# Mutating an antibody Fv against a bacterial DNA-binding protein

The target was a bacterial DNA-binding protein: MSKRSAALDTMPPSVLANLRALGEDLAIARKRRREPLRSWAQRIGVSEPTLIRMEKGDPSVSMGVYATALWMMGRAQVLAEIAAPEHDRGALEDAIRAAKSRSVRKRPPLYQLPSPTNGTSDVDT

The starting Fv, numbered sequentially along each chain: VH: QVQLVQSGAEVKKPGASVKVSCKASGYTFTDYDIHWVRQAPGQGLEWMGYIFPAYGITKYNEKFRGKATMTSDTSASTAYMELSSLRSDDTAVYYCARSDLDGDYFDYWGQGTTVTVSS VL: DIVMTQSPSTLSASVGDRVTITCKASQDIFNYLAWYQQKPGKAPKLLISDASKLQSGVPSRFSGSGSGTEFTLTISSLQPDDFATYFCQQYLSSTSTFGQGTKLEIK

Modelled complex:
Amino acid sequence: MSKRSAALDTMPPSVLANLRALGEDLAIARKRRREPLRSWAQRIGVSEPTLIRMEKGDPSVSMGVYATALWMMGRAQVLAEIAAPEHDRGALEDAIRAAKSRSVRKRPPLYQLPSPTNGTSDVDT
Amino acid sequence: QVQLVQSGAEVKKPGASVKVSCKASGYTFTDYDIHWVRQAPGQGLEWMGYIFPAYGITKYNEKFRGKATMTSDTSASTAYMELSSLRSDDTAVYYCARSDLDGDYFDYWGQGTTVTVSS
Amino acid sequence: DIVMTQSPSTLSASVGDRVTITCKASQDIFNYLAWYQQKPGKAPKLLISDASKLQSGVPSRFSGSGSGTEFTLTISSLQPDDFATYFCQQYLSSTSTFGQGTKLEIK
Repeated sequence: MSKRSAALDTMPPSVLANLRALGEDLAIARKRRREPLRSWAQRIGVSEPTLIRMEKGDPSVSMGVYATALWMMGRAQVLAEIAAPEHDRGALEDAIRAAKSRSVRKRPPLYQLPSPTNGTSDVDT
Repeated sequence: QVQLVQSGAEVKKPGASVKVSCKASGYTFTDYDIHWVRQAPGQGLEWMGYIFPAYGITKYNEKFRGKATMTSDTSASTAYMELSSLRSDDTAVYYCARSDLDGDYFDYWGQGTTVTVSS
Repeated sequence: DIVMTQSPSTLSASVGDRVTITCKASQDIFNYLAWYQQKPGKAPKLLISDASKLQSGVPSRFSGSGSGTEFTLTISSLQPDDFATYFCQQYLSSTSTFGQGTKLEIK
């Protein structure tokens, strides 16, 4: 499991901080529903220790457990949206920069012409 | 038996910094948050922030962001809090405390470290 | 932020009295409230968690009650060892807040 081990060992501090924030908000959602750890863990399908680790943002807890906890609070639908292509600002900014450079100094790359699905869209995706 | 032992009292001049230590024993250090709580002379308790030693995750009360820096050494089971650019109103007793696993109430406290800032 | 307001700020009482200290939260904190006792020069000591759960080693004359926004610490028969300052703490989230304290003094 070298990929999981490497990712955990080198995880950026900001990712760890965001997972902790998520875990704490998941704990608040449980508390607002007056749910003890045992019953909430059973409904998610994990042990109490695993639930405690998730609520502390432990990155070794599976994404599926986090997703199920979001589902418990009616928020699982956001997972389908958070990495949508239209939200990828970096890719959009790179595409805009490349288009501006092409129009100012150089002829457009020909590889855009052989897509005659007639995506007359101004956006490369 | 769970125990938190803090470093001794400090007297500092304005503008200096101080680093307070909190050595934990009797439990798995990396499983619990360590919180820092301030009490100015004759005043109540004020939460400053925490560190989660397993990943070095910190959360600060916004009032102390930039003033306090919380770190830990997992091999020494010790948490640290550094206060920078000390002023006279930083004079207080500083406590470390452990939160419980299923709630953020503080079941064990260090003995406190008095930091006095005077010219 | 959840504001915790204690009353009274100072309470004078005699040994043997029944005393009550009140803590009010600015929003519903369910039962996520702890009570602490602090003597001069000492760290706070946890007395009660989850509004009413007495901690091991704490005398049974201490009790806690309440939920939601209003909470009470009761000492049924005050002893000399009980003269101290008492704090409530909410822990609905990790961003804890404390009440300002109630100093219990000998009359």

All structures and outcomes below came from computational prediction rather than measurement, and real binding may differ.

## Trial 1

Heavy-chain F52Y, in CDR-H2, left predicted binding about the same. Both rings lay against target K56, and the tyrosine added a hydrogen bond to target D58 without evident benefit. The starting sequence remained the working design.

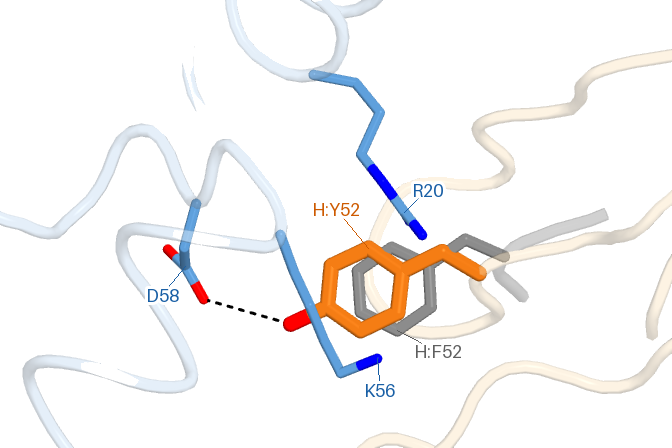
Heavy-chain F52Y with target R20, K56 and D58, showing the old side chain in gray, the new one in orange and target residues in blue. These views use one predicted model apiece and draw its polar contacts as dashes; only those that persist from model to model count as bonds in the text.

## Trial 2

The predicted effect of light-chain S94F, in CDR-L3, was neutral. Serine's hydrogen bond to target E24 gave way to packing against target E24 and A27. The pose shifted, forming a salt bridge between heavy-chain D104 and target K31 while separating light-chain S93 from target I28. These changes may have canceled out, and the mutation was not kept.

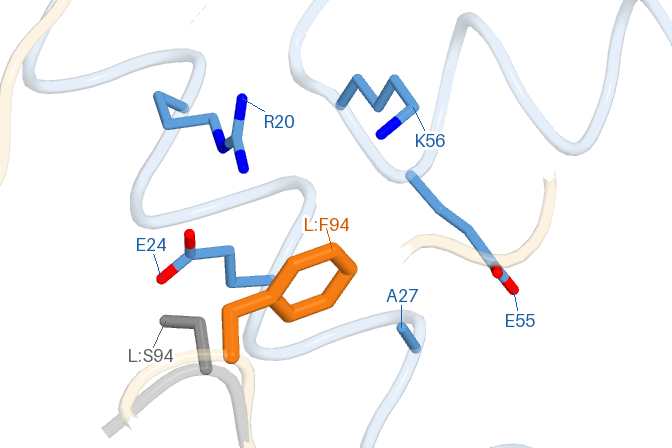
Light-chain S94F with target R20, E24 and A27.

## Trial 3

Heavy-chain D33N with light-chain Y32H and Y91D was predicted to diminish binding and was dropped. D33, in CDR-H1, had formed salt bridges with target R20 and K56. Light-chain Y32 had rested against target K31, which light-chain Y91 only grazed. The variant could not be placed reliably, so its contacts were unknown. Losing the charge at D33 was a plausible cause, but no mutation was tested alone.

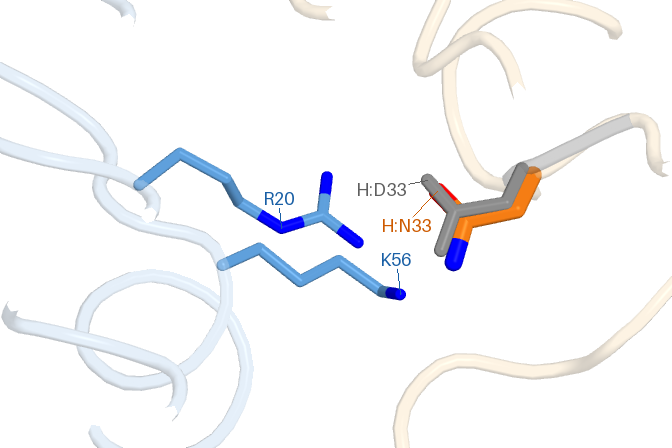
Heavy-chain D33N, overlaid on the earlier pose, with target R20 and K56.

## Trial 4

Heavy-chain I57V, in CDR-H2, was predicted to boost binding and entered the working design. Valine, one carbon smaller but still branched and hydrophobic, touched target L16 and R20 just as isoleucine had. The contacts did not explain the gain.

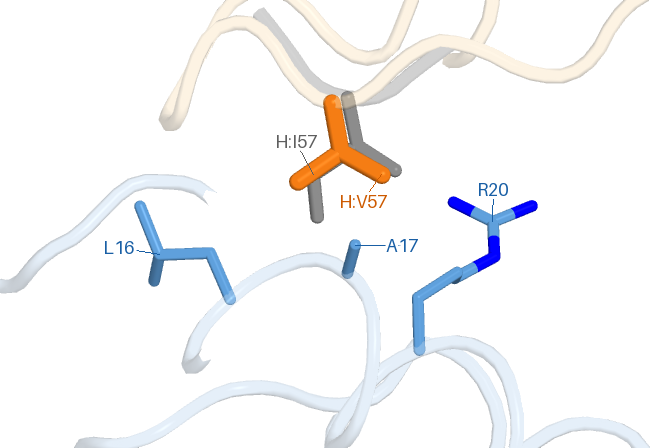
Heavy-chain I57V beside target L16, A17 and R20.

## Trial 5

For heavy-chain Y50H, in CDR-H2, the predicted effect was negative. Tyrosine had hydrogen-bonded to target R20 and E24 and packed against the arginine, whereas histidine hardly reached either. The shorter side chain probably could not span this charged pair on the target's helix, and tyrosine was retained.

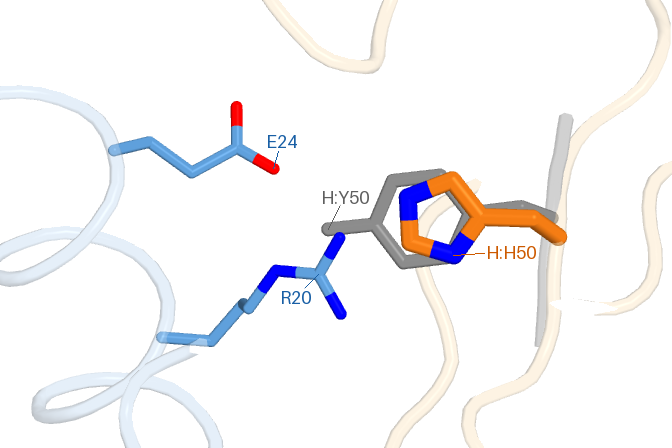
Heavy-chain Y50H with target R20 and E24.

## Trial 6

Light-chain F30T, in CDR-L1, had a positive predicted effect and was carried forward. Threonine preserved the packing against target R32 and R34. Elsewhere, light-chain framework residue S67 gained a hydrogen bond to target R34, light-chain L92 met target R32, and heavy-chain Y50 packed against target E24. The benefit may have come from these surrounding adjustments.

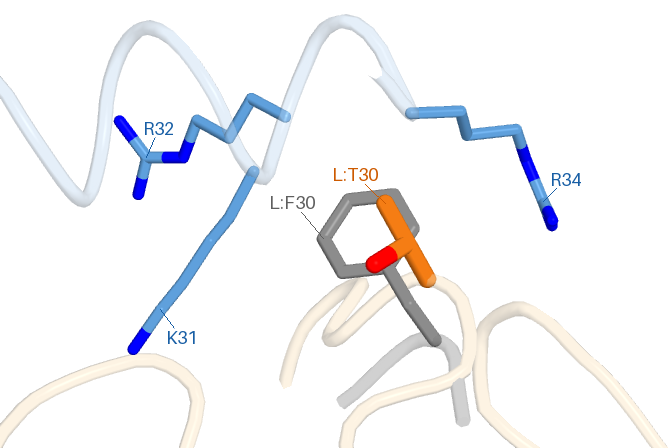
Light-chain F30T beside target K31, R32 and R34.

## Trial 7

Combining heavy-chain F52Y and V57D with light-chain Y32L was predicted to diminish binding sharply. In a shifted pose, heavy-chain D57 exchanged valine's packing against target L16 and R20 for a salt bridge to R20 and contact with target K56. Heavy-chain Y52 touched target I52 as well as K56, while light-chain L32 scarcely reached target K31.

Heavy-chain Y55 picked up target R53, and heavy-chain D102 gained contacts with target P36 and the L37 backbone, but heavy-chain D33 and Y50 both lost target R20. The new aspartate may have competed for that arginine, although its role was not isolated. All three mutations were discarded.

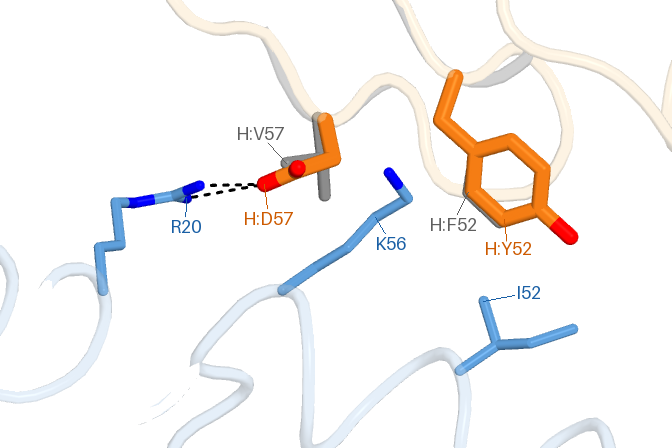
Heavy-chain V57D and F52Y with target R20, I52 and K56, the old binder overlaid on the new pose.

## Trial 8

The predicted effect of light-chain T30Q was negative, so threonine stayed. Glutamine still lay against target R34 and added a hydrogen bond to the backbone of target K31, but gave up target R32. The light chain also lost the S67 hydrogen bond to target R34, the Y91 backbone bond to target K31 and the L92 contact with target R32. Together, these losses seemed to outweigh the new bond.

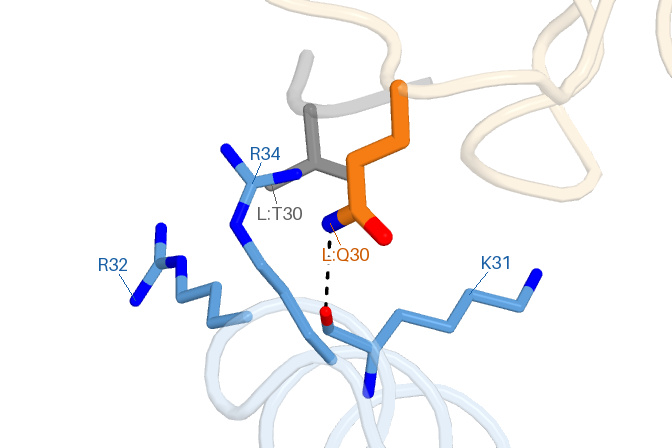
Light-chain T30Q with target K31, R32 and R34.

## Trial 9

Heavy-chain D102Y, in CDR-H3, made little difference to predicted binding and was not adopted. Tyrosine kept aspartate's contact with target L37 and extended to target I52, while heavy-chain V57 reached target A17. Trading the charge for more hydrophobic contact apparently offered no net advantage.

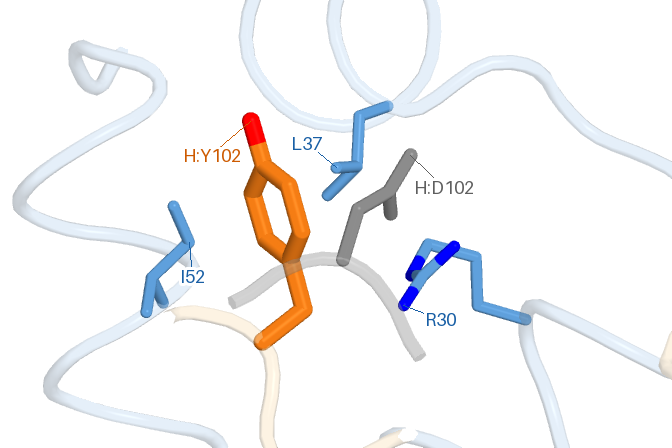
Heavy-chain D102Y among target R30, L37 and I52.

## Trial 10

Heavy-chain Y55L, in CDR-H2, was predicted to diminish binding. Tyrosine had covered target L16, D58 and P59 and hydrogen-bonded to D58. Leucine, lacking both ring and hydroxyl, lay against target R53 and D58 instead. New contacts formed with target I52 and K31, but heavy-chain D33 and Y50 again lost target R20. Tyrosine may have helped hold these neighbors in position, and it stayed in the working design.

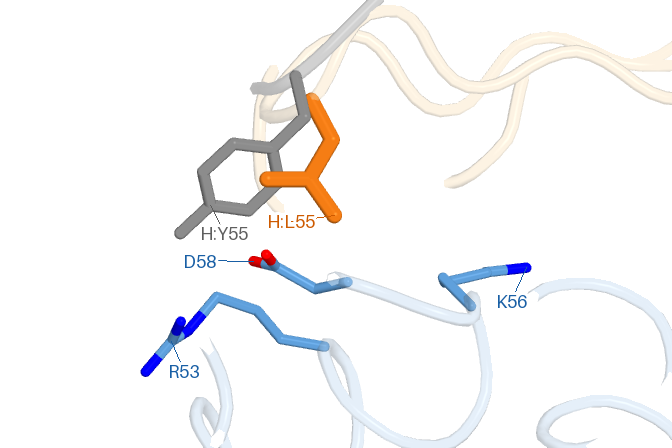
Heavy-chain Y55L with target R53, K56 and D58, the old binder overlaid on the new pose.

## Trial 11

With light-chain T30W, predicted binding was essentially unchanged, and threonine was kept. Tryptophan touched target R34 but not R32. Light-chain S67 lost its bond to target R34, while heavy-chain V57 gained contact with target A17. Since this bulky residue matched threonine, neither small size nor the S67 bond alone seemed to explain trial 6.

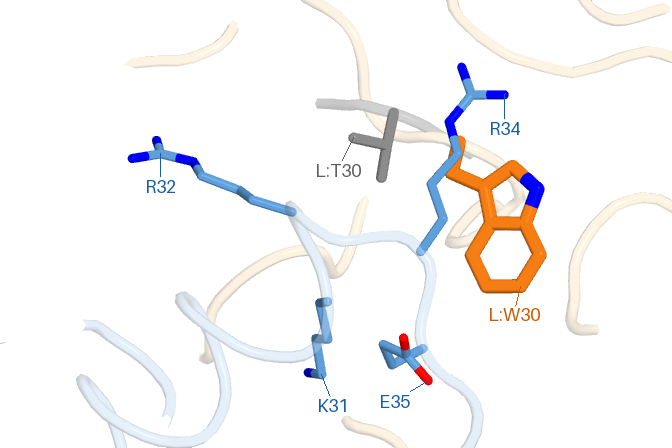
Light-chain T30W beside target K31, R32, R34 and E35.

## Trial 12

Heavy-chain F52Y, repeated on the updated working design, again had a neutral predicted effect and was set aside. Tyrosine rested against target K56 as phenylalanine had, this time without a hydrogen bond to target D58.

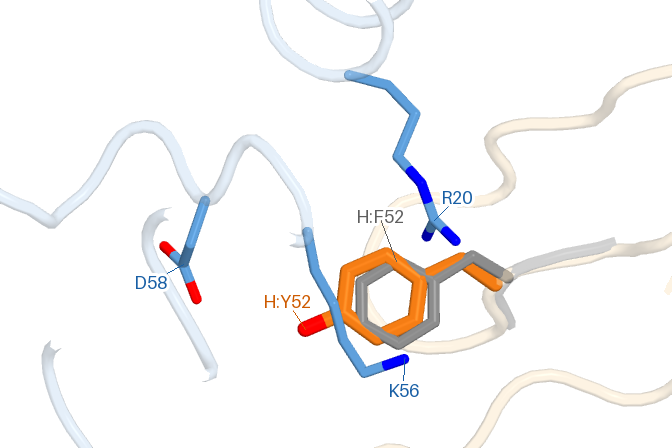
Heavy-chain F52Y with target R20, K56 and D58.

## Trial 13

Heavy-chain F52Y together with light-chain Y32Q and S93I was predicted to boost binding, and all three joined the working design. Heavy-chain Y52 stayed against target K56. In CDR-L1, Q32 kept tyrosine's packing against target K31 and added a hydrogen bond, an amide being a suitable partner for lysine. In CDR-L3, I93 only brushed target I28, which serine had contacted more fully.

Meanwhile, the backbones of light-chain Y91 and L92 lost their bonds to target K31, heavy-chain Y50 stopped packing against target E24, and heavy-chain D102 approached the like-charged target E55. Because F52Y alone had been neutral, the gain probably involved the light-chain mutations, but neither could be credited separately.

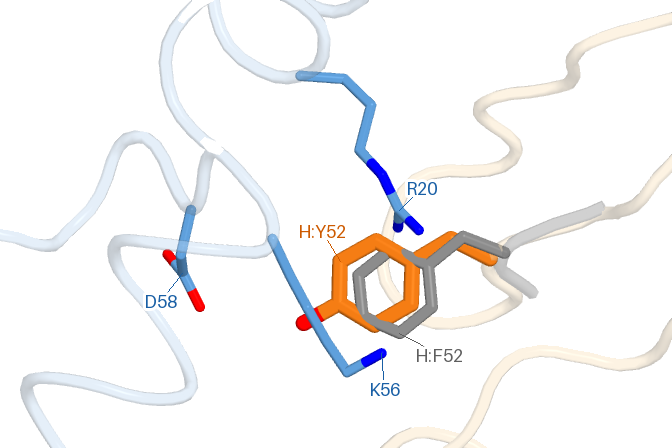
Heavy-chain F52Y near target R20, K56 and D58.

## Trial 14

For heavy-chain K59H with light-chain T30Q and I93F, the predicted effect was strongly negative, and the set was dropped. No dependable pose emerged. K59, in CDR-H2, had formed a salt bridge with target E24 that a mostly uncharged histidine would be unlikely to maintain. Light-chain T30 had packed against target R32 and R34, and light-chain I93 had only grazed target I28. T30Q had already been unfavorable alone, so the loss could not be assigned to the salt bridge.

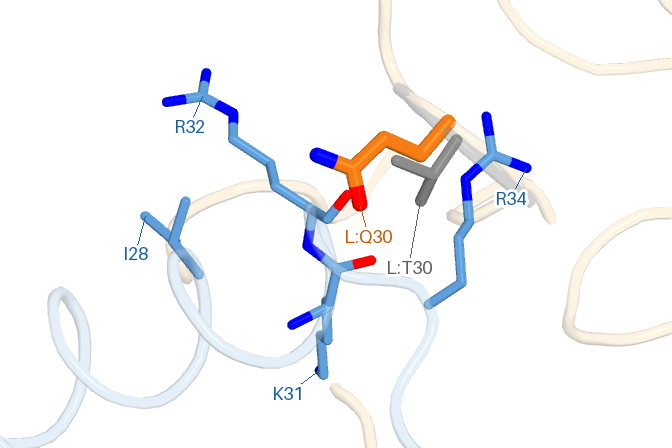
Light-chain T30Q, overlaid on the earlier pose, with target I28, K31, R32 and R34.

## Trial 15

Heavy-chain D33A and V57D with light-chain T30Y were predicted to diminish binding greatly and were discarded. The variant's placement was too uncertain to yield contacts. The mutations removed the acid that paired with target R20 and K56, put a charge where valine had met target L16 and R20, and replaced the threonine beside target R32 and R34. The heavy-chain changes echoed trials 3 and 7, making them likely but unproven causes.

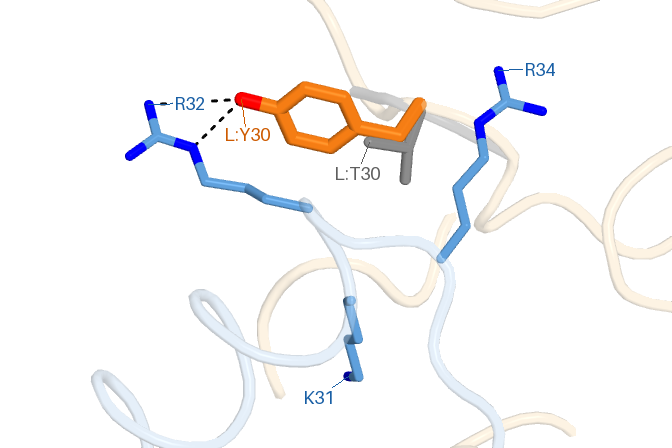
Light-chain T30Y with target K31, R32 and R34.

## Trial 16

Heavy-chain Y52W with light-chain Q32N and S94Y left predicted binding about level, and the working design stood. Tryptophan added target D58 to the existing K56 contact. The shorter asparagine lost glutamine's hydrogen bond and nearly all contact with target K31. Light-chain Y94 gave up serine's bond to target E24, but packed against target E24, A27 and I28 and hydrogen-bonded to K31, possibly compensating. Light-chain L92 also gained contact with target R32.

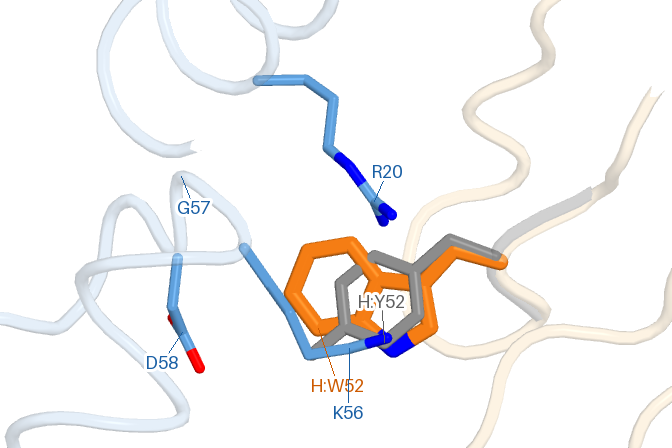
Heavy-chain Y52W beside target R20, K56, G57 and D58.

## Final design and what the target favored

The best design came from trial 13: VH: QVQLVQSGAEVKKPGASVKVSCKASGYTFTDYDIHWVRQAPGQGLEWMGYIYPAYGVTKYNEKFRGKATMTSDTSASTAYMELSSLRSDDTAVYYCARSDLDGDYFDYWGQGTTVTVSS VL: DIVMTQSPSTLSASVGDRVTITCKASQDITNQLAWYQQKPGKAPKLLISDASKLQSGVPSRFSGSGSGTEFTLTISSLQPDDFATYFCQQYLISTSTFGQGTKLEIK

It carried heavy-chain F52Y and I57V and light-chain F30T, Y32Q and S93I. Its predicted binding was far better than at the start, and its interface was modeled with confidence.

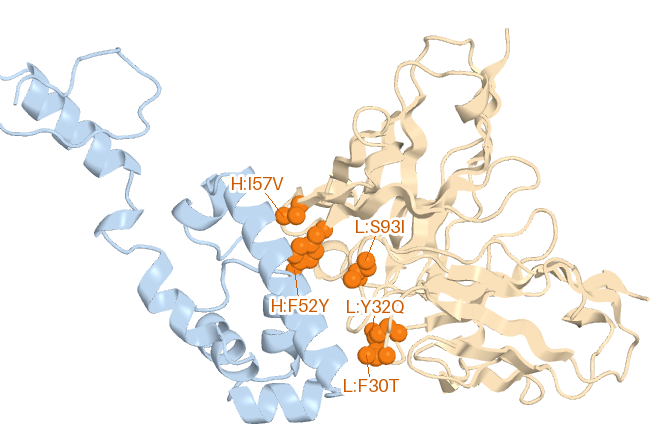
The whole final complex, with the target in pale blue, the binder in pale orange and side chains that differ from the start as orange spheres.

The predictions favored a heavy chain that complemented target R20, E24 and K56. Acidic D33 and basic K59 supplied the salt bridges, although neither was mutated alone, and Y50 supplied hydrogen bonds. Toward target L16, the preferred heavy-chain residues were tyrosine at 55 and the small hydrophobic valine at 57. Heavy-chain position 52 appeared to accept any of the aromatic rings tried, and 102 took aspartate or tyrosine.

On the light chain, the predictions favored threonine at 30 against target R32 and R34, with tryptophan comparable. Glutamine at 32, hydrogen-bonded to target K31, belonged to the best combination, and light-chain position 94 tolerated serine or an aromatic ring near target E24.

The predictions argued against histidine at heavy-chain 50, leucine at heavy-chain 55 and glutamine at light-chain 30. On the less direct evidence of combined mutations, they also disfavored removing the charge at heavy-chain 33 or 59, or placing an acid at heavy-chain 57.